Mutating a minibinder against a Brevundimonas M10 peptidase protein

The target was a peptidase M10 metallopeptidase domain-containing protein from Brevundimonas, and the sequence used may represent a single domain of it. The site had two main parts: a largely hydrophobic helical stretch near the N-terminus, and loops near the C-terminus that offered aromatic rings and backbone groups available for hydrogen bonding. All structures and outcomes described here were predicted by computation, and none was measured in the laboratory.

Target sequence: MQLNKSVSTVCRSALLALCSCLAATPALAQTPPMDRKWATPSAHVFIHVDMPPACDAATQRAIDTWNAQGSRWTYGWTSQNYQTDRQAYVGRVTIAPQRLSPSVPGQATRYPNTGTMMNSAWVGINDQMLYWNGSYYTADGDLQCPTSGGVASNRYSFEYVALHELGHSLGFGHHNDYSCAMSYGTFAGDTRTRPCAAEAAELRRQYGAR

Starting binder, 75 residues with four helices: MSQEEYAEILKEAILKMNDEQVLKLYSIVQKLKEAEPEEFQEILKEFKEVVPPINPGNILTGLFITLITLVKAQQ

The predicted pose of the binder on its target:
């Protein structure tokens, strides 16, 4: 009886100490890696015609979010930027359905695939997480694109996946701050829609402040 | 809601947990230390069972993200 209470008391103290670690700024500060870079601080985003149109608003929000970090980096998208072929183009980031491993909701491929510079990216959205109705993809699968944003607790956020892959597409790698957009992985009900302050600061450092 | 606000909610919840809930949460923390991101969805199911009376819905997800962040920051 007393030994069981002693164990739970020690465990409770350890858990409370863990939750207090956010105040320990040097131990929690991580520089988000930017392992690729564009020569100029901009890219045109194109949406492949096979993407559900219901996801266009969420794509625009992710673009607006990266554009709003006080840096010179600029993603551009307009209703003229739809793509029908499956080729990557210099100066462009294309977002398209792609067959990926079942556990991978999205993937950015950056070109060229060698060196530290890039001039193009392809963002694959796992087509197994979209709904195929027999003729075209809709936003009725595991990835959801509600017009007002958000995500159900048992579904995945397309907006977050787009934000994350657009982070790769401007040059970011991963880091272990799970409050940030560029952390590893996602899960059902993940409500992240913004980069963290460290990511915003690195974007300004790499591409200049606005 | 900020990570700091979520951490305060976690502290309040931990103070109210019974001994069984505390031990289960401690076990979840140990699992997260070794977990790859692909394992987070299964661990979230266990986390939901520990805190459902206190933090339903979207607050629960924010608490879990905060817990992962705290655990992984310690390496």
């Amino acid at each position: 009886m007393q030994l069981n209470k002693s164990v739970s008391t020690v465990c409770r103290s350890a858990l409370l100490a863990l939750c207090s670690c956010l105040a320990a700024t040097p131990a929690l500060a991580q520089t988000p890696p930017m392992d690729r870079k564009w020569a100029t601080p901009s890219a045109h985003v194109f949406i492949h015609v096979d993407m559900p149109p219901a996801c266009d608003a969420a794509t625009q929000r992710a673009i607006d979010t990266w554009n709003a970090q006080g840096s010179r980096w600029t993603y551009g998208w307009t209703s003229q930027n739809y793509q029908t072929d499956r080729q990557a183009y210099v100066g462009r980031v294309t977002i398209a359905p792609q067959r990926l491993s079942p556990s991978v909701p999205g993937q950015a491929t950056r070109y060229p695939n060698t060196g530290t510079m890039m001039n193009s990216a392809w963002v694959g959205i796992n087509d197994q997480m979209l709904y195929w109705n027999g003729s075209y993809y809709t936003a009725d699968g595991d990835l959801q694109c509600p017009t007002s944003g958000g995500v159900a607790s048992n579904r995945y956020s397309f907006e977050y996946v787009a934000l994350h892959e657009l982070g790769h597409s401007l040059g970011f790698g991963h880091h272990n701050d799970y409050s940030c957009a560029m952390s590893y992985g996602t899960f059902a009900g993940d409500t992240r829609t913004r980069p963290c302050a460290a990511e915003a600061a690195e974007l300004r450092r790499q591409y200049g402040a606005r | 809601m900020s990570q700091e606000e979520y951490a305060e909610i976690l502290k309040e919840a931990i103070l109210k947990m019974n001994d069984e809930q505390v031990l289960k949460l401690y076990s979840i923390v140990q699992k997260l230390k070794e977990a790859e991101p692909e394992e987070f969805q299964e661990i979230l199911k266990e986390f939901k069972e520990v805190v459902p009376p206190i933090n339903p819905g979207n607050i629960l997800t924010g608490l879990f993200i905060t817990l992962i962040t705290l655990v992984k920051a310690q390496q």

In the starting model, the binder's first two helices lay against the target's N-terminal helix, around R12, L15, L16 and C19. The third and fourth met the target's loops around Y178 and F187, and the end of the fourth also reached target L18 and L22. Each step was made on, and compared with, the best design up to that point, called the parent sequence.

Step 1. I14→D + Y26→V ranked far worse than the starting design and was discarded. Binder I14, in helix 1, had rested against target L15 and L16 while its backbone hydrogen-bonded to R12, and binder Y26, in helix 2, had covered target C11 and L15. The mutant could not be placed reliably on the target. A carboxylate facing leucines and a small valine in place of a ring probably both weakened the same hydrophobic patch, although their effects could not be separated.

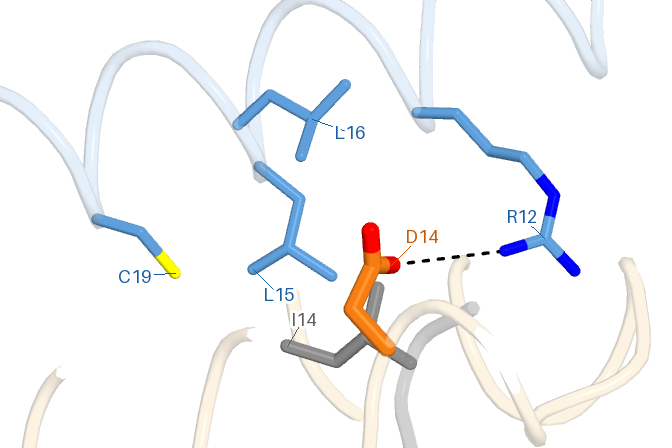
Binder I14→D near target R12, L15, L16 and C19, with the old side chain in gray, the new one in orange and target residues in blue. Dashes in these pictures mark polar contacts in a single prediction; some don't hold up in repeat predictions, and the text doesn't count them.

Step 2. Q3→Y + F64→G was a predicted loss, so the parent sequence stayed. Binder Q3, early in helix 1, had touched target S179, and binder F64, in helix 4, had lain against target F187. No dependable binding geometry emerged for the mutant. Glycine removes the aromatic contact and tends to destabilize a helix, which made it a plausible cause, but the tyrosine may have contributed.

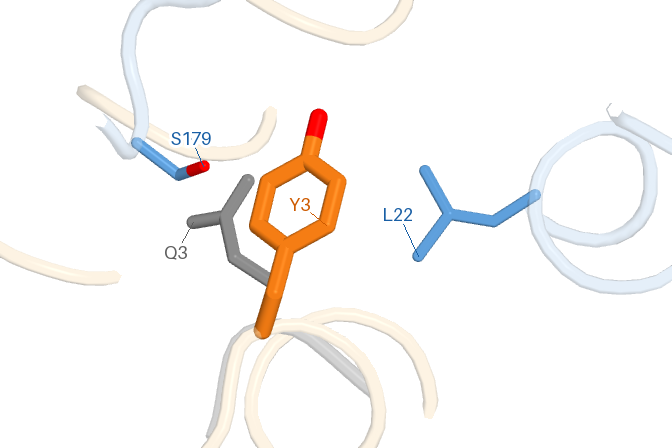
Binder Q3→Y, shown with target L22 and S179.

Step 3. I59→D + A73→W ranked better and became the parent sequence. In helix 4, the small A73 had contacted target L28, whereas the tryptophan lay against target L22. Binder position 59, in a loop, made no consistent contact with either side chain, although nearby T61 gained a hydrogen bond to the backbone of target G189. The broad indole may have buried more hydrophobic surface, and aspartate may have suited the loop better than isoleucine, but neither was tested alone.

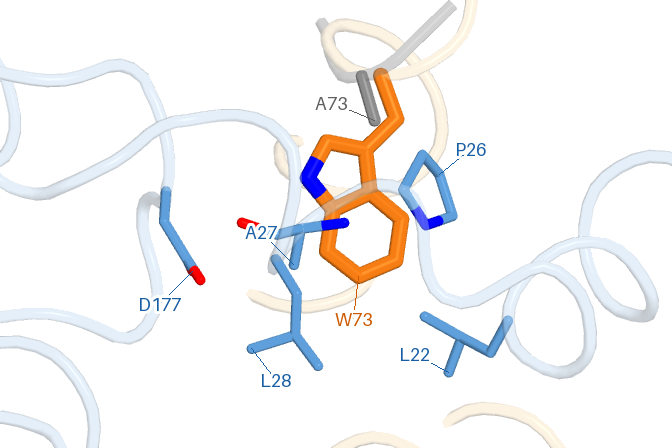
Binder A73→W among target L22, P26, A27, L28 and D177.

Step 4. With L15→F + F40→D, the design was predicted to bind worse and was set aside. Binder L15, in helix 1, had contacted target L16, and binder F40, in helix 3, had leaned on target Y178. The mutant's placement was too uncertain for new contacts to be read. Trading a ring for a short, charged side chain beside Y178 probably cost packing, and the bulkier residue at position 15 may also have fitted poorly.

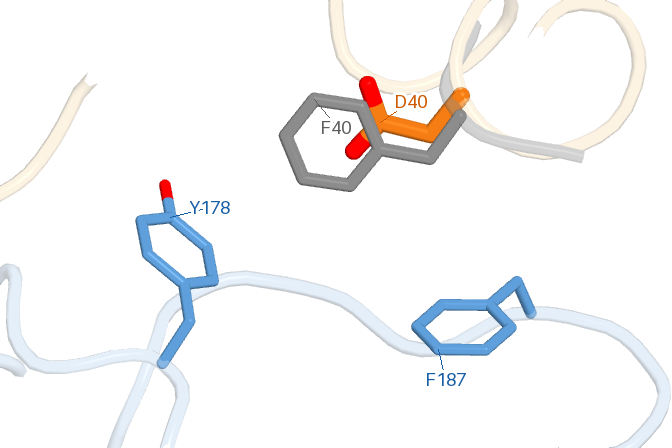
Binder F40→D overlaid on the parent's pose, with target Y178 and F187.

Step 5. N18→S + L23→E gave a predicted gain, and both mutations were carried forward. Binder residue 18, in the loop after helix 1, only grazed target R12 before and after. In helix 2, L23 had touched target V7, S8 and C11, and the glutamate kept V7 and S8. Elsewhere, binder Y26 picked up target A14, while binder W73 lost target L22. These contacts did not clearly explain the gain, though a polar side chain may have suited this edge of the interface.

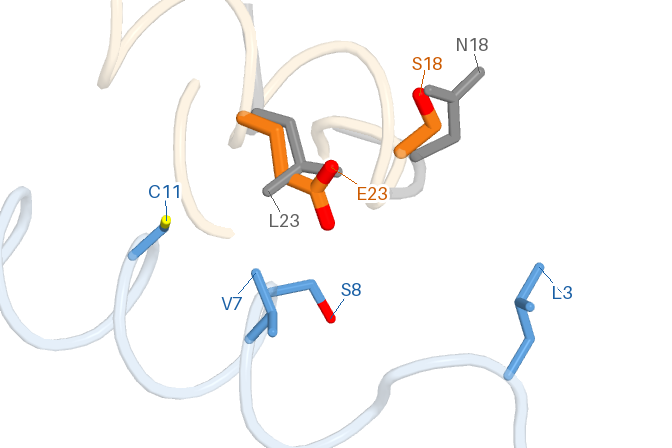
Binder L23→E + N18→S, with target L3, V7, S8 and C11.

Step 6. L15→M + F40→Y ranked worse and was not kept. The methionine preserved the contact with target L16. The tyrosine still lay against target Y178 and added a hydrogen bond to it, and binder W73 gained a hydrogen bond to target Q30. Nothing in these contacts accounted for the loss. One possibility is that the new bonds did not repay the cost of removing water from the polar groups involved.

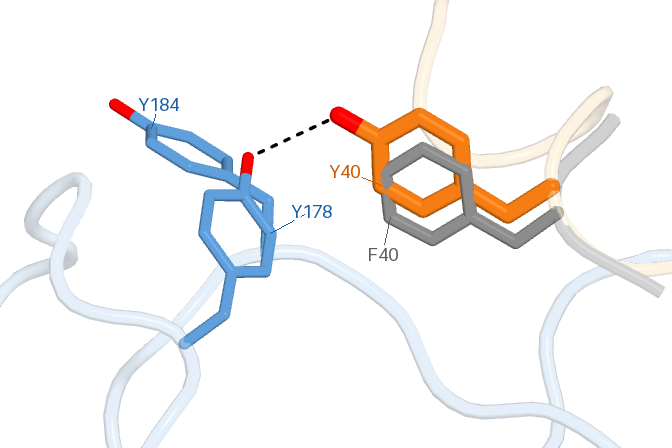
Binder F40→Y beside target Y178 and Y184.

Step 7. V71→I + Q74→V produced a large predicted loss, leaving the parent sequence unchanged. Both positions lay near the end of helix 4. Residue 71 remained at the fringe of target L18, while V74 kept the glutamine's contact with target C21 and added L18. Binder T69 gained a hydrogen bond to the backbone of target S179, but binder V29 lost target L18 and binder F64 lost target F187. The new side chains may have shifted how the helix sat, at the expense of packing on both parts of the site.

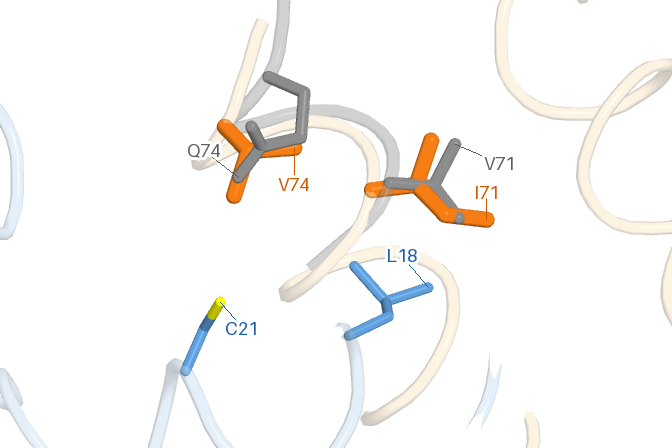
Binder Q74→V + V71→I, with target L18 and C21.

Step 8. V22→L + T69→N ranked far better and became the new parent sequence. In helix 4, T69 had touched target D177 and hydrogen-bonded to the backbone of Y178. Asparagine kept these interactions, added a hydrogen bond to D177 and also packed against Y178, while binder T61 gained hydrogen bonds to the side chain and backbone of target T191. In helix 2, the new leucine kept target R12 but gave up C11. Binder I14 gained packing against R12, whereas binder D19 lost its salt bridge to that arginine, and binder E23 and Y26 lost target S8 and A14, respectively. An amide reaches farther than a threonine hydroxyl and can donate to a carboxylate, which plausibly suited this loop, though the leucine's share remained unknown.

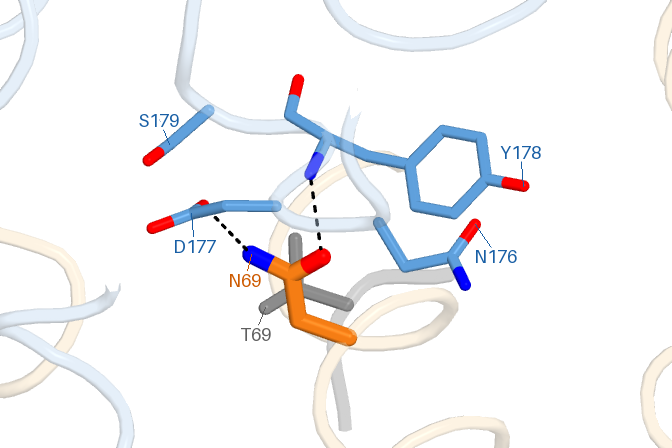
Binder T69→N against target N176, D177, Y178 and S179.

Step 9. D19→L + N69→T was predicted to bind far worse and was dropped. At the start of helix 2, leucine still touched target S8 but could not make the aspartate's hydrogen bond. Threonine at position 69 retained only the bond to the backbone of target Y178. Binder T61 lost its bonds to target T191, and binder W73 lost its bond to the backbone of target N176. New contacts from binder E38 to target S103 and from binder K72 to target Y178 apparently did not make up for the missing polar interactions.

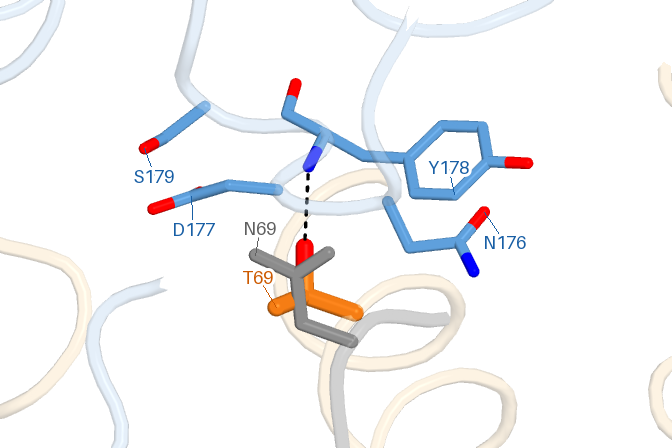
Binder N69→T with the target loop from N176 to S179.

Step 10. L15→W + V29→W ranked far worse, and the parent sequence was retained. Binder L15 had contacted target L16 and hydrogen-bonded through its backbone to R12, while binder V29, in helix 2, had sat against target L15 and L18. The prediction gave no trustworthy arrangement for the mutant complex. Both replacements were hydrophobic, so size was the likelier problem: there may have been too little room for indole rings between closely packed helices.

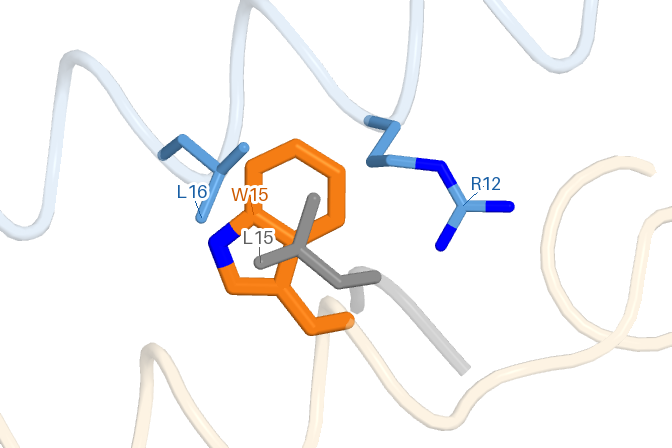
Binder L15→W near target R12 and L16.

Step 11. T61→K + L70→F, both in helix 4, brought a large predicted loss and was rejected. Lysine kept the hydrogen bond to the backbone of target G189 but lost the threonine's bonds to T191 and its contact with F187. Phenylalanine touched target L18, C19 and L22, just as leucine had. Binder Q41 and F64 also came away from target F187, and Q41 lost its bond to the backbone of target A188, although binder F40 reached F187 and binder P37 reached target G185. The changes clustered around the loop, suggesting that the long lysine fitted badly there, without excluding a cost from the phenylalanine.

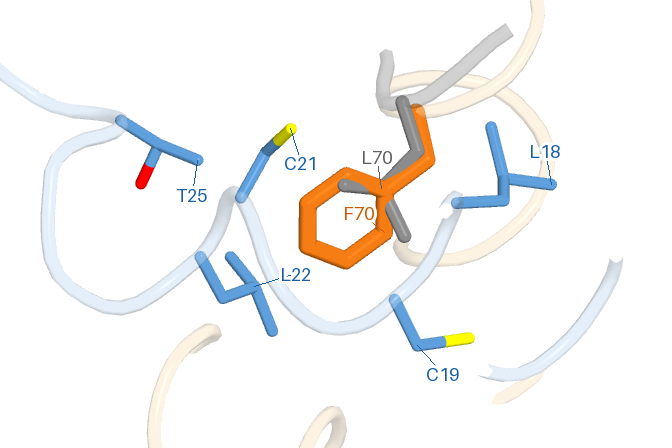
Binder L70→F among target L18, C19, C21, L22 and T25.

Step 12. Q3→N + N69→T ranked worse and was not carried forward. Binder N3 kept a hydrogen bond to target S179, added another to D177 and touched target L22. Threonine at position 69 lost the bond to target D177 and the packing against Y178. Binder T61 again lost its bonds to target T191, and binder Q41 left target F187, while binder K72 gained target N176 and Y178. Together with steps 8 and 9, this suggested that N69 helped seat helix 4 along the loop, although it always changed alongside another residue.

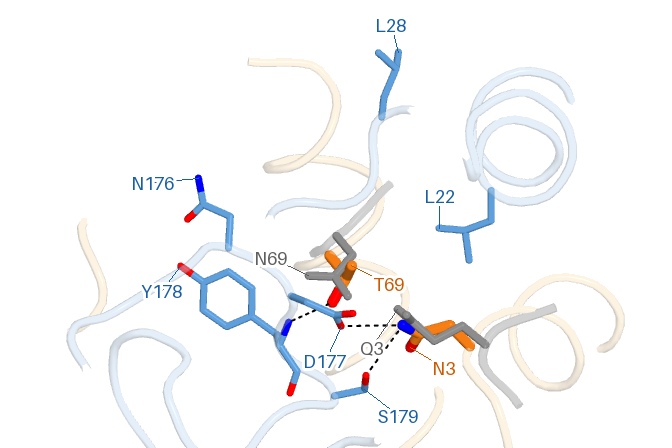
Binder N69→T + Q3→N, with target L22, L28 and N176 to S179.

Step 13. For Q3→Y + K48→M, the outcome was a large predicted loss, and neither mutation was kept. Tyrosine exchanged the glutamine's hydrogen bond and packing with target S179 for a contact with target L22. Binder K48, in helix 3, had only brushed target S153, and methionine found no lasting partner. Binder Q41 and N69 also lost their packing against target F187 and D177, respectively. As in step 2, tyrosine at position 3 accompanied a loss, which hinted that an amide suited this spot better, though removing the lysine may also have mattered.

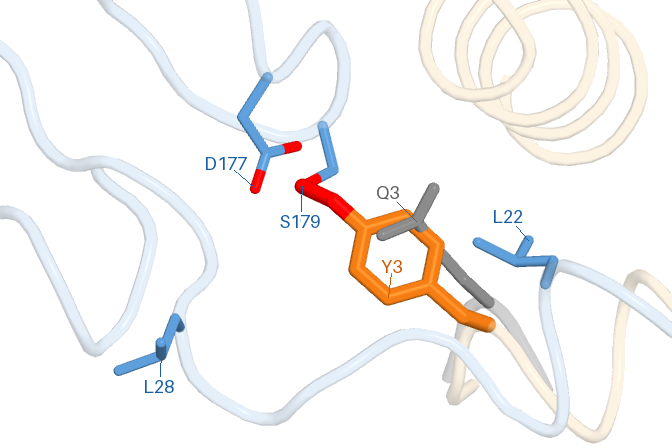
Binder Q3→Y near target L22, L28, D177 and S179.

Step 14. F40→M + Q41→R, adjacent in helix 3, ranked far worse than the parent sequence and was discarded. Methionine still touched target Y178. Glutamine had lain against target F187 and A188 and hydrogen-bonded to the A188 backbone, whereas arginine turned to target Y156, bonding and packing there. A few contacts appeared elsewhere, but binder I14 lost its backbone bond to target R12, binder T61 its bond to the side chain of target T191, and binder Q3 its packing against target S179. The longer arginine may have drawn the binder out of register, and methionine may have been a poor substitute for a ring.

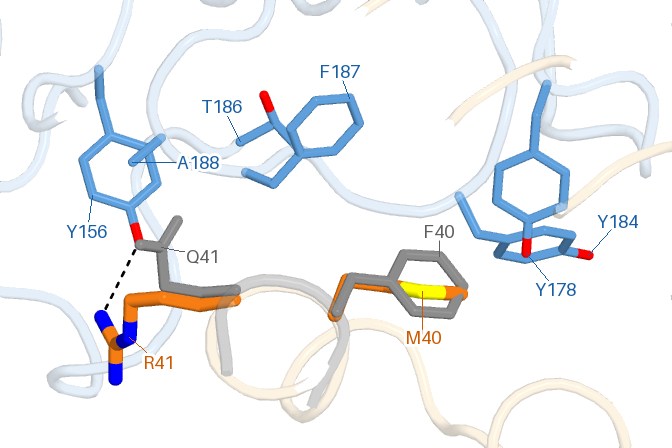
Binder Q41→R + F40→M, with target Y156, Y178, Y184, F187 and A188.

Step 15. Q3→E + W73→L was predicted to bind far worse, so the parent sequence stood. Glutamate lost the interactions with target S179 and placed a negative charge near target D177. Tryptophan had spanned target L22, T25 and D177 and hydrogen-bonded to the backbone of N176, while leucine made only a glancing contact with target L28. Binder N69 also lost its packing against D177, though binder T61 gained some against target T191. Charge repulsion and the missing indole were both credible causes.

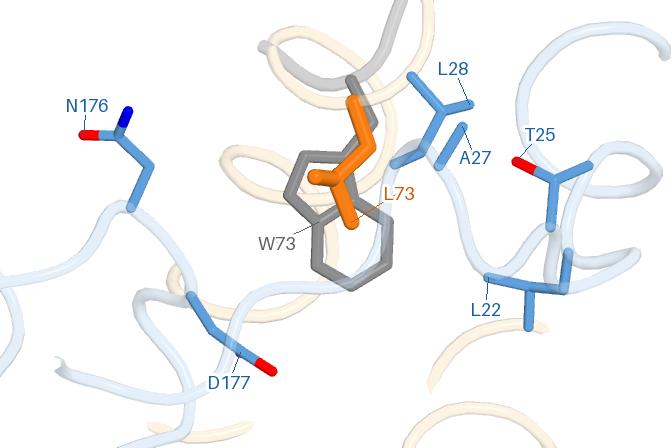
Binder W73→L among target L22, T25, L28, N176 and D177.

The best design overall came from step 8. It carried N18→S + V22→L + L23→E + I59→D + T69→N + A73→W, ranked far better than the start and had a confidently predicted interface. In that model, binder D59 also formed a hydrogen bond to target T191.

Final sequence: MSQEEYAEILKEAILKMSDEQLEKLYSIVQKLKEAEPEEFQEILKEFKEVVPPINPGNDLTGLFITLINLVKWQQ

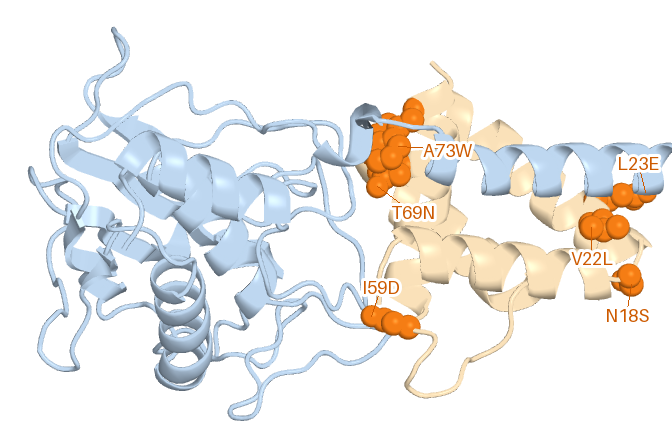
The whole final complex, with the target in pale blue, the binder in pale orange and the side chains that differ from the start as orange spheres.

Against the target's N-terminal helix, the predictions favored a closely fitted, mostly aliphatic surface, supplied by binder L10, I14, L15, L25, Y26, V29 and L70. Beside it, the binder backbone at positions 14, 15 and 17 held target R12, and binder D19 hydrogen-bonded to target S8. Against the loops, they favored phenylalanines at binder positions 40 and 64, supported by L44, I65 and I68, to cover target Y178 and F187. Around those rings, the preferred side chains were neutral hydrogen-bonding groups of suitable reach: binder Q3 for target S179, Q41 for A188, T61 for G189 and T191, and N69 for D177 and Y178. A tryptophan at binder position 73 bridged the two parts of the site.

Because mutations came in pairs, these individual preferences remain inferences. The predictions disfavored designs that put carboxylates on the hydrophobic patches or beside target D177, crowded the helical contact with large rings, stripped away aromatic contacts, or replaced Q41 or T61 with long, positively charged residues. An added contact was often not enough, and the favored binder stayed seated on the target's helix and loops together.